Student: How does a small helical binder grip a surface where greasy side chains lie among charges and exposed backbone? That is the problem at this site on a nucleotidyltransferase from Actinomycetes.

The target is: MADIYERLVFDAPHQNAREILFSALNSYLGAVARIIPSGRAWIGGQFITRTPDVPSGLDVVLIPDDWGSLKRMTGRVRDALYGLLTLRGVIVGQPAMYLDQVQPVGGLLDGFLCFPGDEETWANTWSYEGRRGFPEVVW

The starting minibinder, 67 residues long, is: SRLARLVREAVEAGDEAEVRRLVRDMFRNDRDSDVAFIFLNRVDRLGRTFPSPLDLARDFLDFADRF

Modelled complex:
Amino acid sequence: MADIYERLVFDAPHQNAREILFSALNSYLGAVARIIPSGRAWIGGQFITRTPDVPSGLDVVLIPDDWGSLKRMTGRVRDALYGLLTLRGVIVGQPAMYLDQVQPVGGLLDGFLCFPGDEETWANTWSYEGRRGFPEVVW
Amino acid sequence: SRLARLVREAVEAGDEAEVRRLVRDMFRNDRDSDVAFIFLNRVDRLGRTFPSPLDLARDFLDFADRF
């Protein structure tokens, strides 16, 4: 987390806005760690760029170490996890079908869960054009 | 899951109306299906757009078999 602050917040365009996003990220990962005891997260979105514009937000891909335990979650713990994951957008074109939206942390970030085997797909999605490295947080 | 079983049965029967109904239900209120929720979370961010409900249903079944 300190490296993310130093690289992406300190002395960056719109530092005050980036500090809000950083605080949201820190709170989000704290909530995740209470549910997913160990794993890693990949950080993306405009937040990881040095855009001269106000960054619109950030994305988090959660990569649990123990998928089996996560599948056995029930009750309030499962509901809390689902509150940390984003659902939005149109997925079918004809007929058009829409999701009810869920966004964590008041919409400051989007959260996604990496299913085992999808790691390369997620990495490629954020490394397109070869212009972005994405930070990794391990806990 | 029950939803995955119903979808598979409808796809195998060629019942396109039932497939469309089940996919619509998945989008609206299937919070009781972990498989559907995680599938939709994953598909939305990975930028997948499906031409039809049948195409989505086939991808959902492939995901459900891995789950």

Tutor: Burying nonpolar surface is generally favorable, but polar groups that lose their water need new partners. Every structure here is predicted, and every effect on binding is computed from those models, not measured. Each variant is compared with the template, the best design so far.

Student: What does R45→F do in the binder's third helix?

Tutor: It ranks about level with the start and is not kept. Arginine lies against target F112 and W122, and phenylalanine also reaches T125 and W126. Elsewhere, binder N41 gains packing with target L85, while binder D34 loses its packing with target Y82. The broader aromatic contact brings no net benefit.

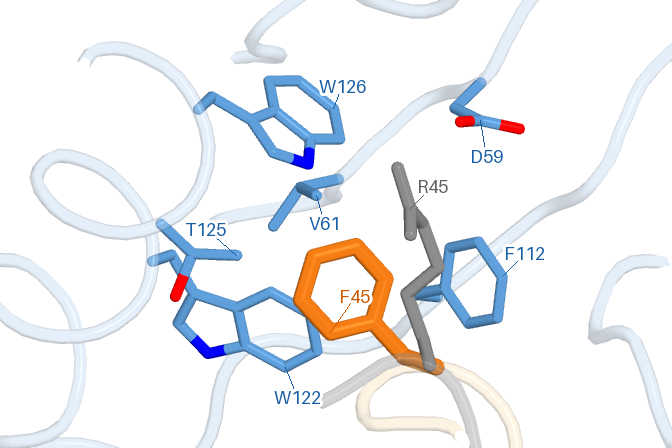
R45→F is shown with the old side chain in gray, the new one in orange, and target residues including F112, W122, T125 and W126 in blue. In every panel, a dashed line is a polar contact in that particular model; the discussion ignores those that don't recur across predictions.

Student: And next door, L46→F?

Tutor: The ranking hardly moves, so leucine stays. It has no consistent target contact here, whereas the larger ring meets target T121 and W122. Touching more surface does not by itself improve a design.

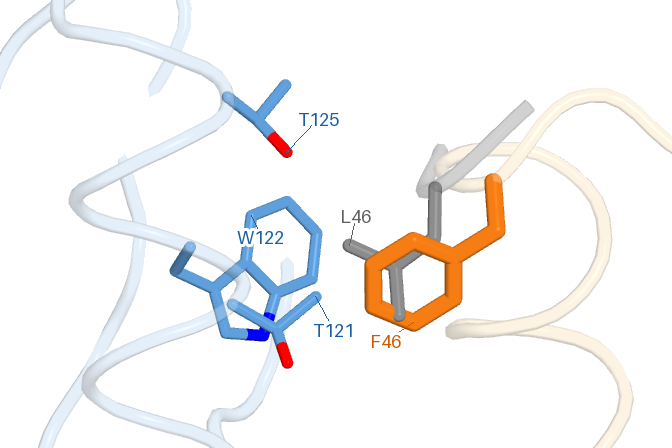
L46→F is shown beside target T121, W122 and T125.

Student: What about F27→L, in the second helix?

Tutor: It ranks higher and becomes the template. Phenylalanine rests on target L99, while leucine contacts both M97 and L99. Binder R20 also picks up target P95 and binder N41 picks up L85, though binder D34 loses its packing with target Y82. A smaller, branched side chain may fit this nonpolar loop better than a flat ring.

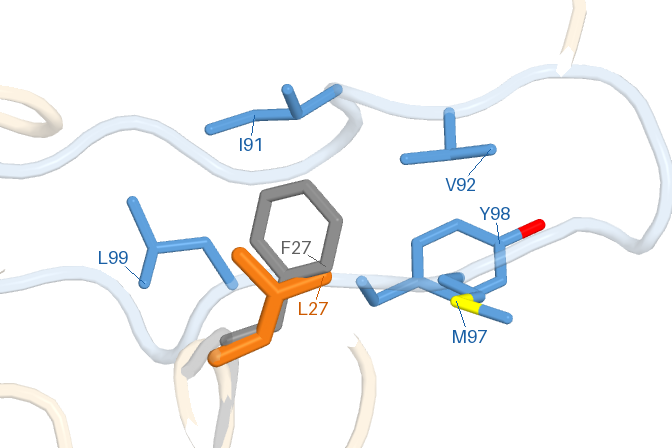
F27→L is shown with the target loop around M97 and L99.

Student: How does P53→L fare in the fourth helix?

Tutor: It scores below the template and is dropped. Proline nestles against target V92, P95 and M97. The variant cannot be placed reliably, so leucine's contacts are unknown. Proline's compact ring and restricted backbone may both help seat this part of the helix.

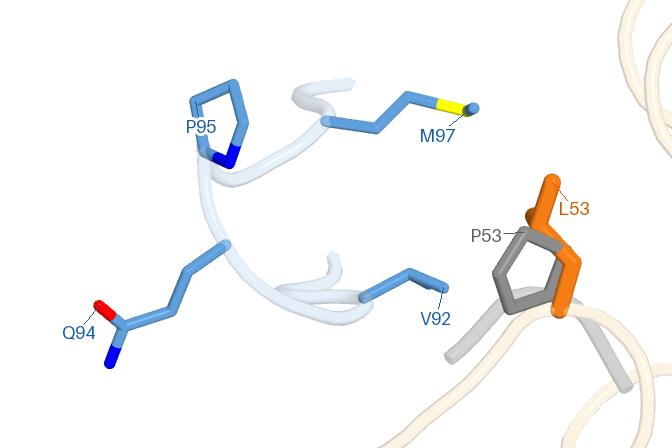
P53→L is shown near target V92, Q94, P95 and M97.

Student: Back in the third helix, what happens with N41→I?

Tutor: The modelled interaction gets much weaker, and asparagine stays. It hydrogen-bonds to the backbone of target T86, G111 and L113 while packing against L85 and F112. Isoleucine is similar in size, but its side chain cannot form hydrogen bonds. That probably explains the drop, although the variant's binding geometry is uncertain.

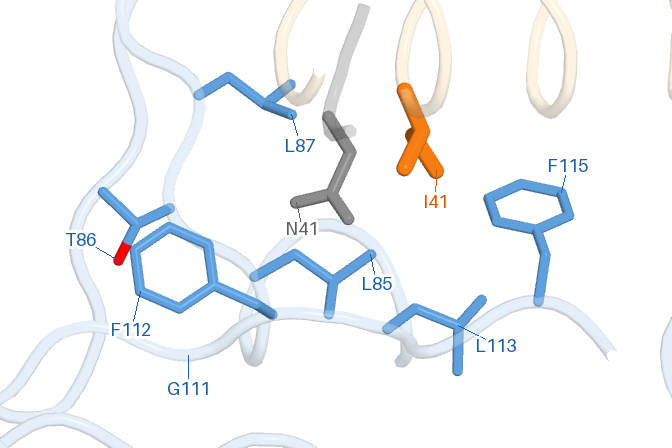
N41→I is shown among target residues including T86, G111, F112 and L113.

Student: What does F63→Y do in the fourth helix?

Tutor: It ranks lower and is set aside. Phenylalanine packs against target F115, and the tyrosine variant has no dependable pose. The added hydroxyl may be hard to accommodate at a nonpolar contact, but the contacts cannot confirm that.

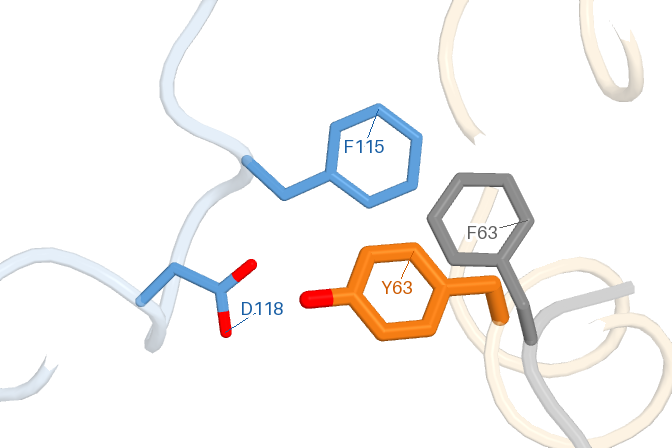
F63→Y is shown with target F115 and D118.

Student: And the pair F37→W/L46→P, both in the third helix?

Tutor: Together they score below the template, so neither is kept. Binder F37 sits against target Y82, L85 and L87, while binder L46 only grazes target T125. The variant's placement is unclear. Tryptophan could crowd its site, or proline could disrupt the helix, and the pair does not separate those effects.

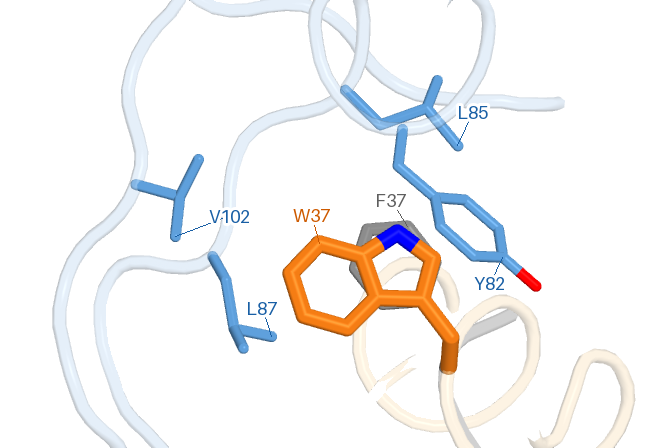
The F37→W mutation is shown with target Y82, L85, L87 and V102.

Student: What about D34→H/R42→L, in the same helix?

Tutor: That variant ranks far lower and is discarded. Binder D34 forms a salt bridge with target R78 and a hydrogen bond with Y82, and binder R42 pairs with target D118. Neither replacement keeps the original charge, and no trustworthy pose emerges. Lost charge pairing is a plausible cause, but neither mutation can be blamed alone.

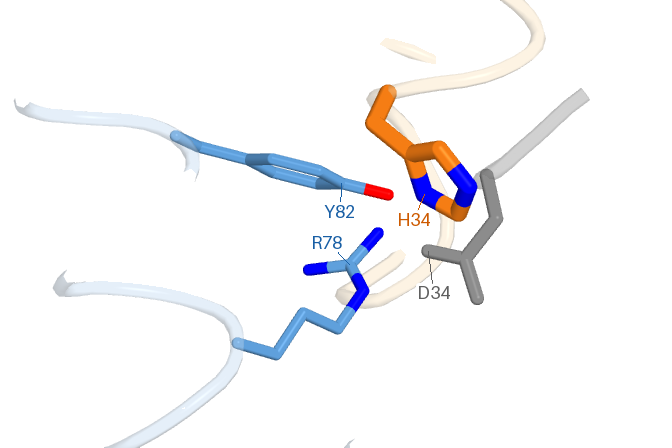
D34→H is shown near target R78 and Y82, with the variant laid onto the template's pose.

Student: How does D34→L do by itself?

Tutor: The modelled interaction gets stronger, making this the template. Leucine gives up aspartate's polar bonds and packs against target K71 and Y82. The backbone of binder R31 now hydrogen-bonds to that tyrosine, and binder R45 reaches target T125, though binder R20 leaves target P95. Lysine and tyrosine both offer nonpolar surface, which may suit leucine. So the charge at binder position 34 is dispensable, and the preceding drop may reflect histidine, the loss of binder R42, or both.

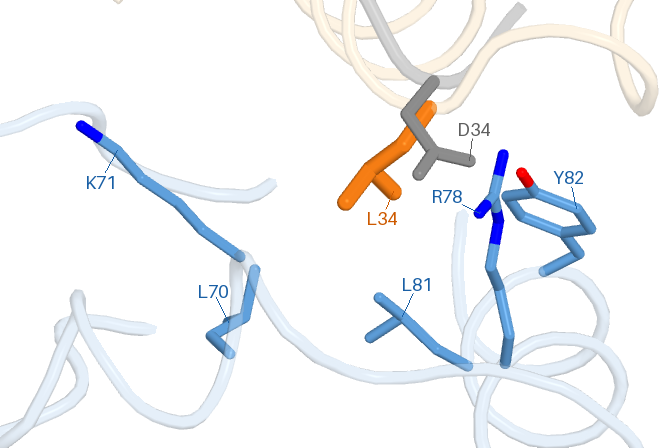
D34→L is shown among target L70, K71, R78, L81 and Y82.

Student: What does R66→L do at the end of the fourth helix?

Tutor: It ranks lower, so arginine stays. Both side chains lie against target F115, but only arginine makes a salt bridge with D118. Binder R45 gains contacts with target F112 and W126, and binder L56 with target V92, without making up the difference. This charge pair appears worth keeping.

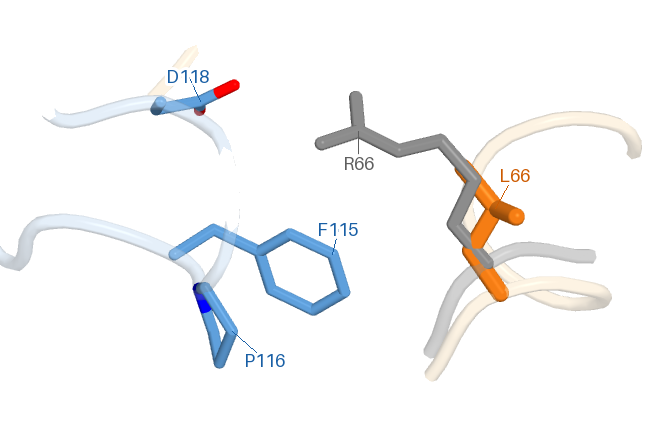
R66→L is shown beside target F115, P116 and D118.

Student: And R45→G, in the third helix?

Tutor: It scores above the template and replaces it. Arginine leans on target W122 and T125, whereas glycine only brushes F112, W122 and W126. Its neighbors do more: binder V43 meets target V90, and binder L46 settles against target W122 and T125, although binder L40 loses target L99. Glycine usually costs helix stability, but removing bulk may let nearby residues approach. That would also fit the lack of gain with bulky phenylalanine.

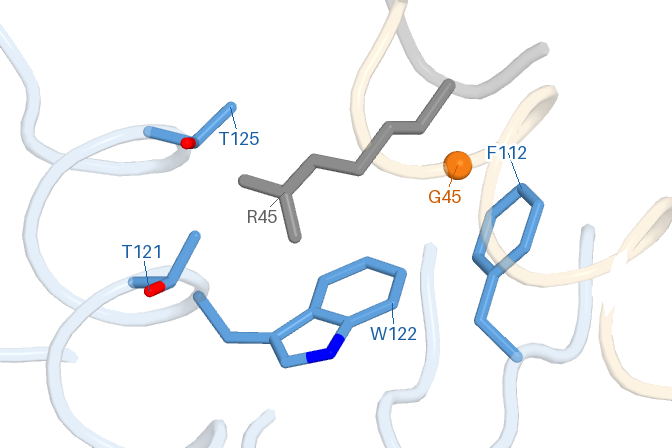
R45→G is shown with target F112, T121, W122 and T125.

Student: What comes of D30→E/D44→A, in a loop and the third helix that follows it?

Tutor: The pair ranks higher, and both are carried forward. Binder D30 has no lasting target contact, while the longer glutamate reaches target L87. Binder D44 packs against target R88, forms a salt bridge with it and hydrogen-bonds to its backbone. Alanine loses the salt bridge but touches target L87 and R88, and hydrogen-bonds to R88 through its own backbone. Binder R20 and L40 gain target M97 and L99 respectively, while binder T49 loses target I91. Better coverage of target L87 may help, but neither mutation can take sole credit.

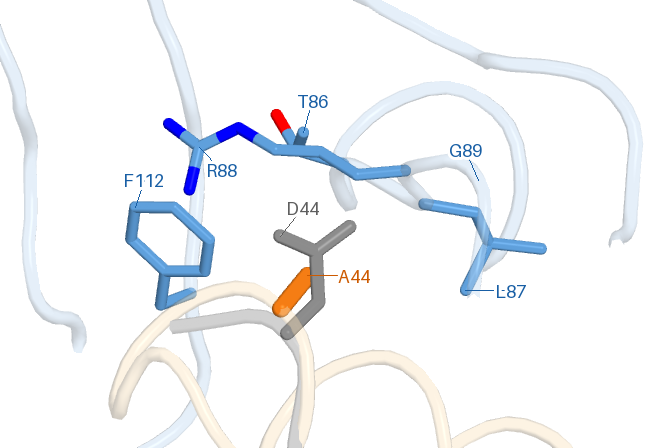
The D44→A mutation is shown near target residues including T86, L87 and R88.

Student: How does L34→A compare?

Tutor: The modelled interaction gets weaker, and leucine is retained. In this template it packs against target K71, R78 and Y82, while alanine scarcely reaches R78 and Y82. Leucine's advantage therefore seems to involve filling space as well as being uncharged.

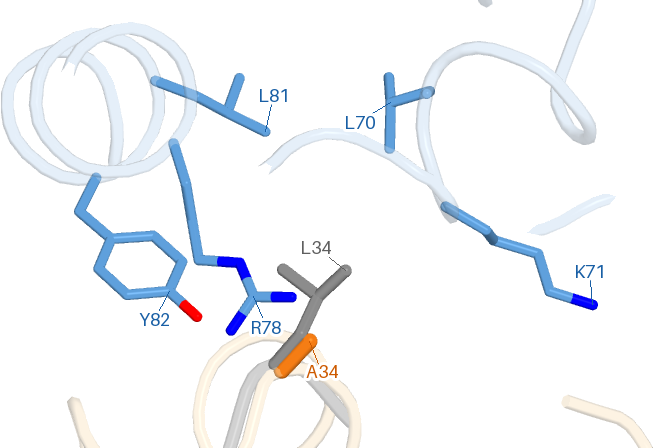
L34→A is shown among target L70, K71, R78, L81 and Y82.

Student: What about P51→E, in the loop before the fourth helix?

Tutor: It scores about the same and is not adopted. Proline shares a backbone-to-backbone hydrogen bond with target G93, which glutamate only skims. The contacts do not explain why losing that bond costs so little.

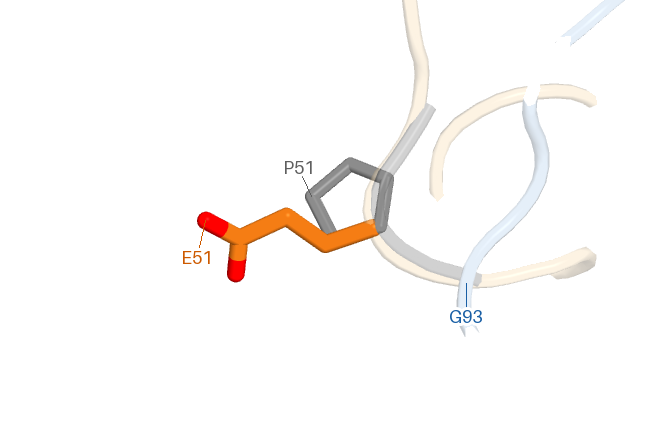
P51→E is shown next to target G93.

Student: And S52→E, in the same loop?

Tutor: The ranking is essentially unchanged, so serine stays. It lightly touches target V92 and G93, and glutamate is just as marginal against V92 and Q94. Binder P51 gains a backbone hydrogen bond with target Q94, and binder P53 meets target P95, with no clear benefit.

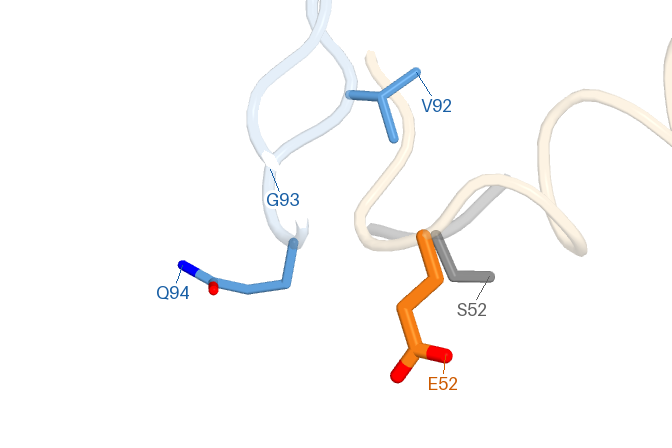
S52→E is shown with target V92, G93 and Q94.

Student: What does L56→M do in the fourth helix?

Tutor: It ranks alongside the template, which stays in place. Leucine hardly reaches target V92, while the flexible methionine packs against it. Binder R31 also gains a salt bridge with target D79, but these additions make no evident difference overall.

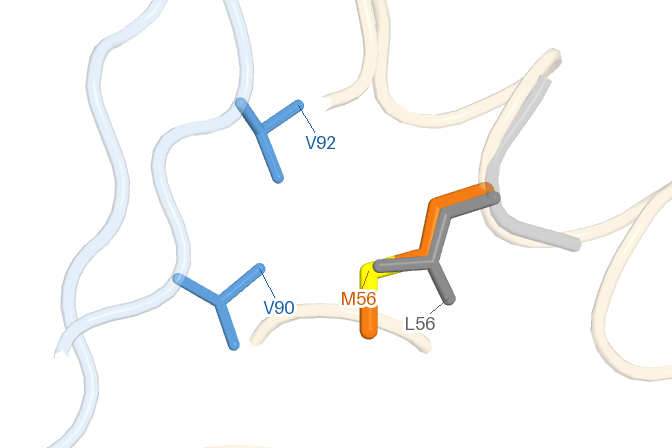
L56→M is shown near target V90 and V92.

Student: And R20→E, in the second helix?

Tutor: The modelled interaction holds about steady, and arginine remains. It lies against target M97, while glutamate contacts both P95 and M97. Tolerance of a charge reversal suggests that this contact depends little on charge.

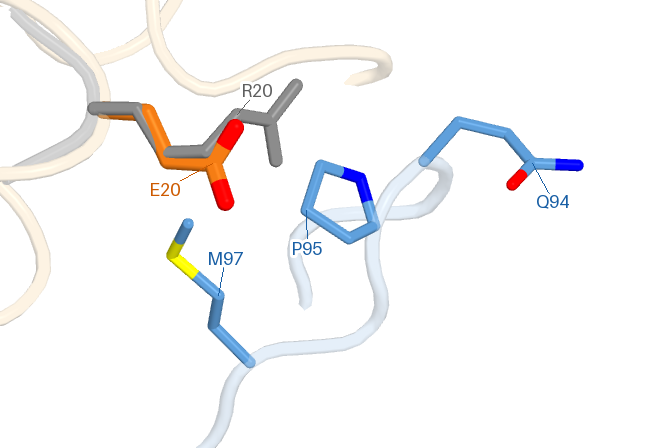
R20→E is shown beside target Q94, P95 and M97.

Student: Which design comes out best overall?

Tutor: The one carrying F27→L/D30→E/D34→L/D44→A/R45→G. It ranks far above the start, and its interface is predicted with confidence.

Its sequence is: SRLARLVREAVEAGDEAEVRRLVRDMLRNERDSLVAFIFLNRVAGLGRTFPSPLDLARDFLDFADRF

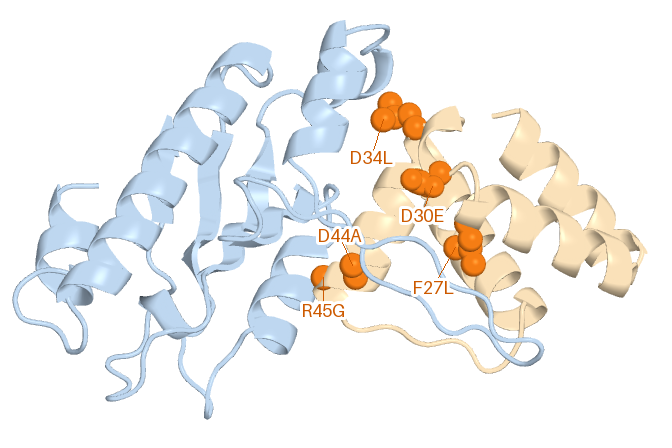
The whole final complex is shown with the target in pale blue, the binder in pale orange, and side chains that differ from the start as orange spheres.

Student: So what does this target want from a binder?

Tutor: The predictions favor a largely nonpolar third helix with a polar anchor, binder N41, bonding to the backbone of target T86, G111 and L113. Around it, binder F37 covers target Y82, L85 and L87, binder I38 meets target W67 and L113, and binder L46 lies on target T121, W122 and T125. Leucine is favored at binder position 34, against target K71, R78 and Y82, and at position 27, against target M97 and L99. Glycine is favored at binder position 45, while E30 and A44 are supported only as a pair.

The models also favor keeping binder P53 against target V92 and M97, binder F63 against target F115, and positive charge facing target D118, from binder R66 and probably R42. They argue against isoleucine at binder position 41, leucine at 53 or 66, tyrosine at 63, alanine at 34, and the pairs F37→W/L46→P and D34→H/R42→L. Extra contact alone earns little in these predictions, which favor side chains sized to their space and a few well-placed polar bonds.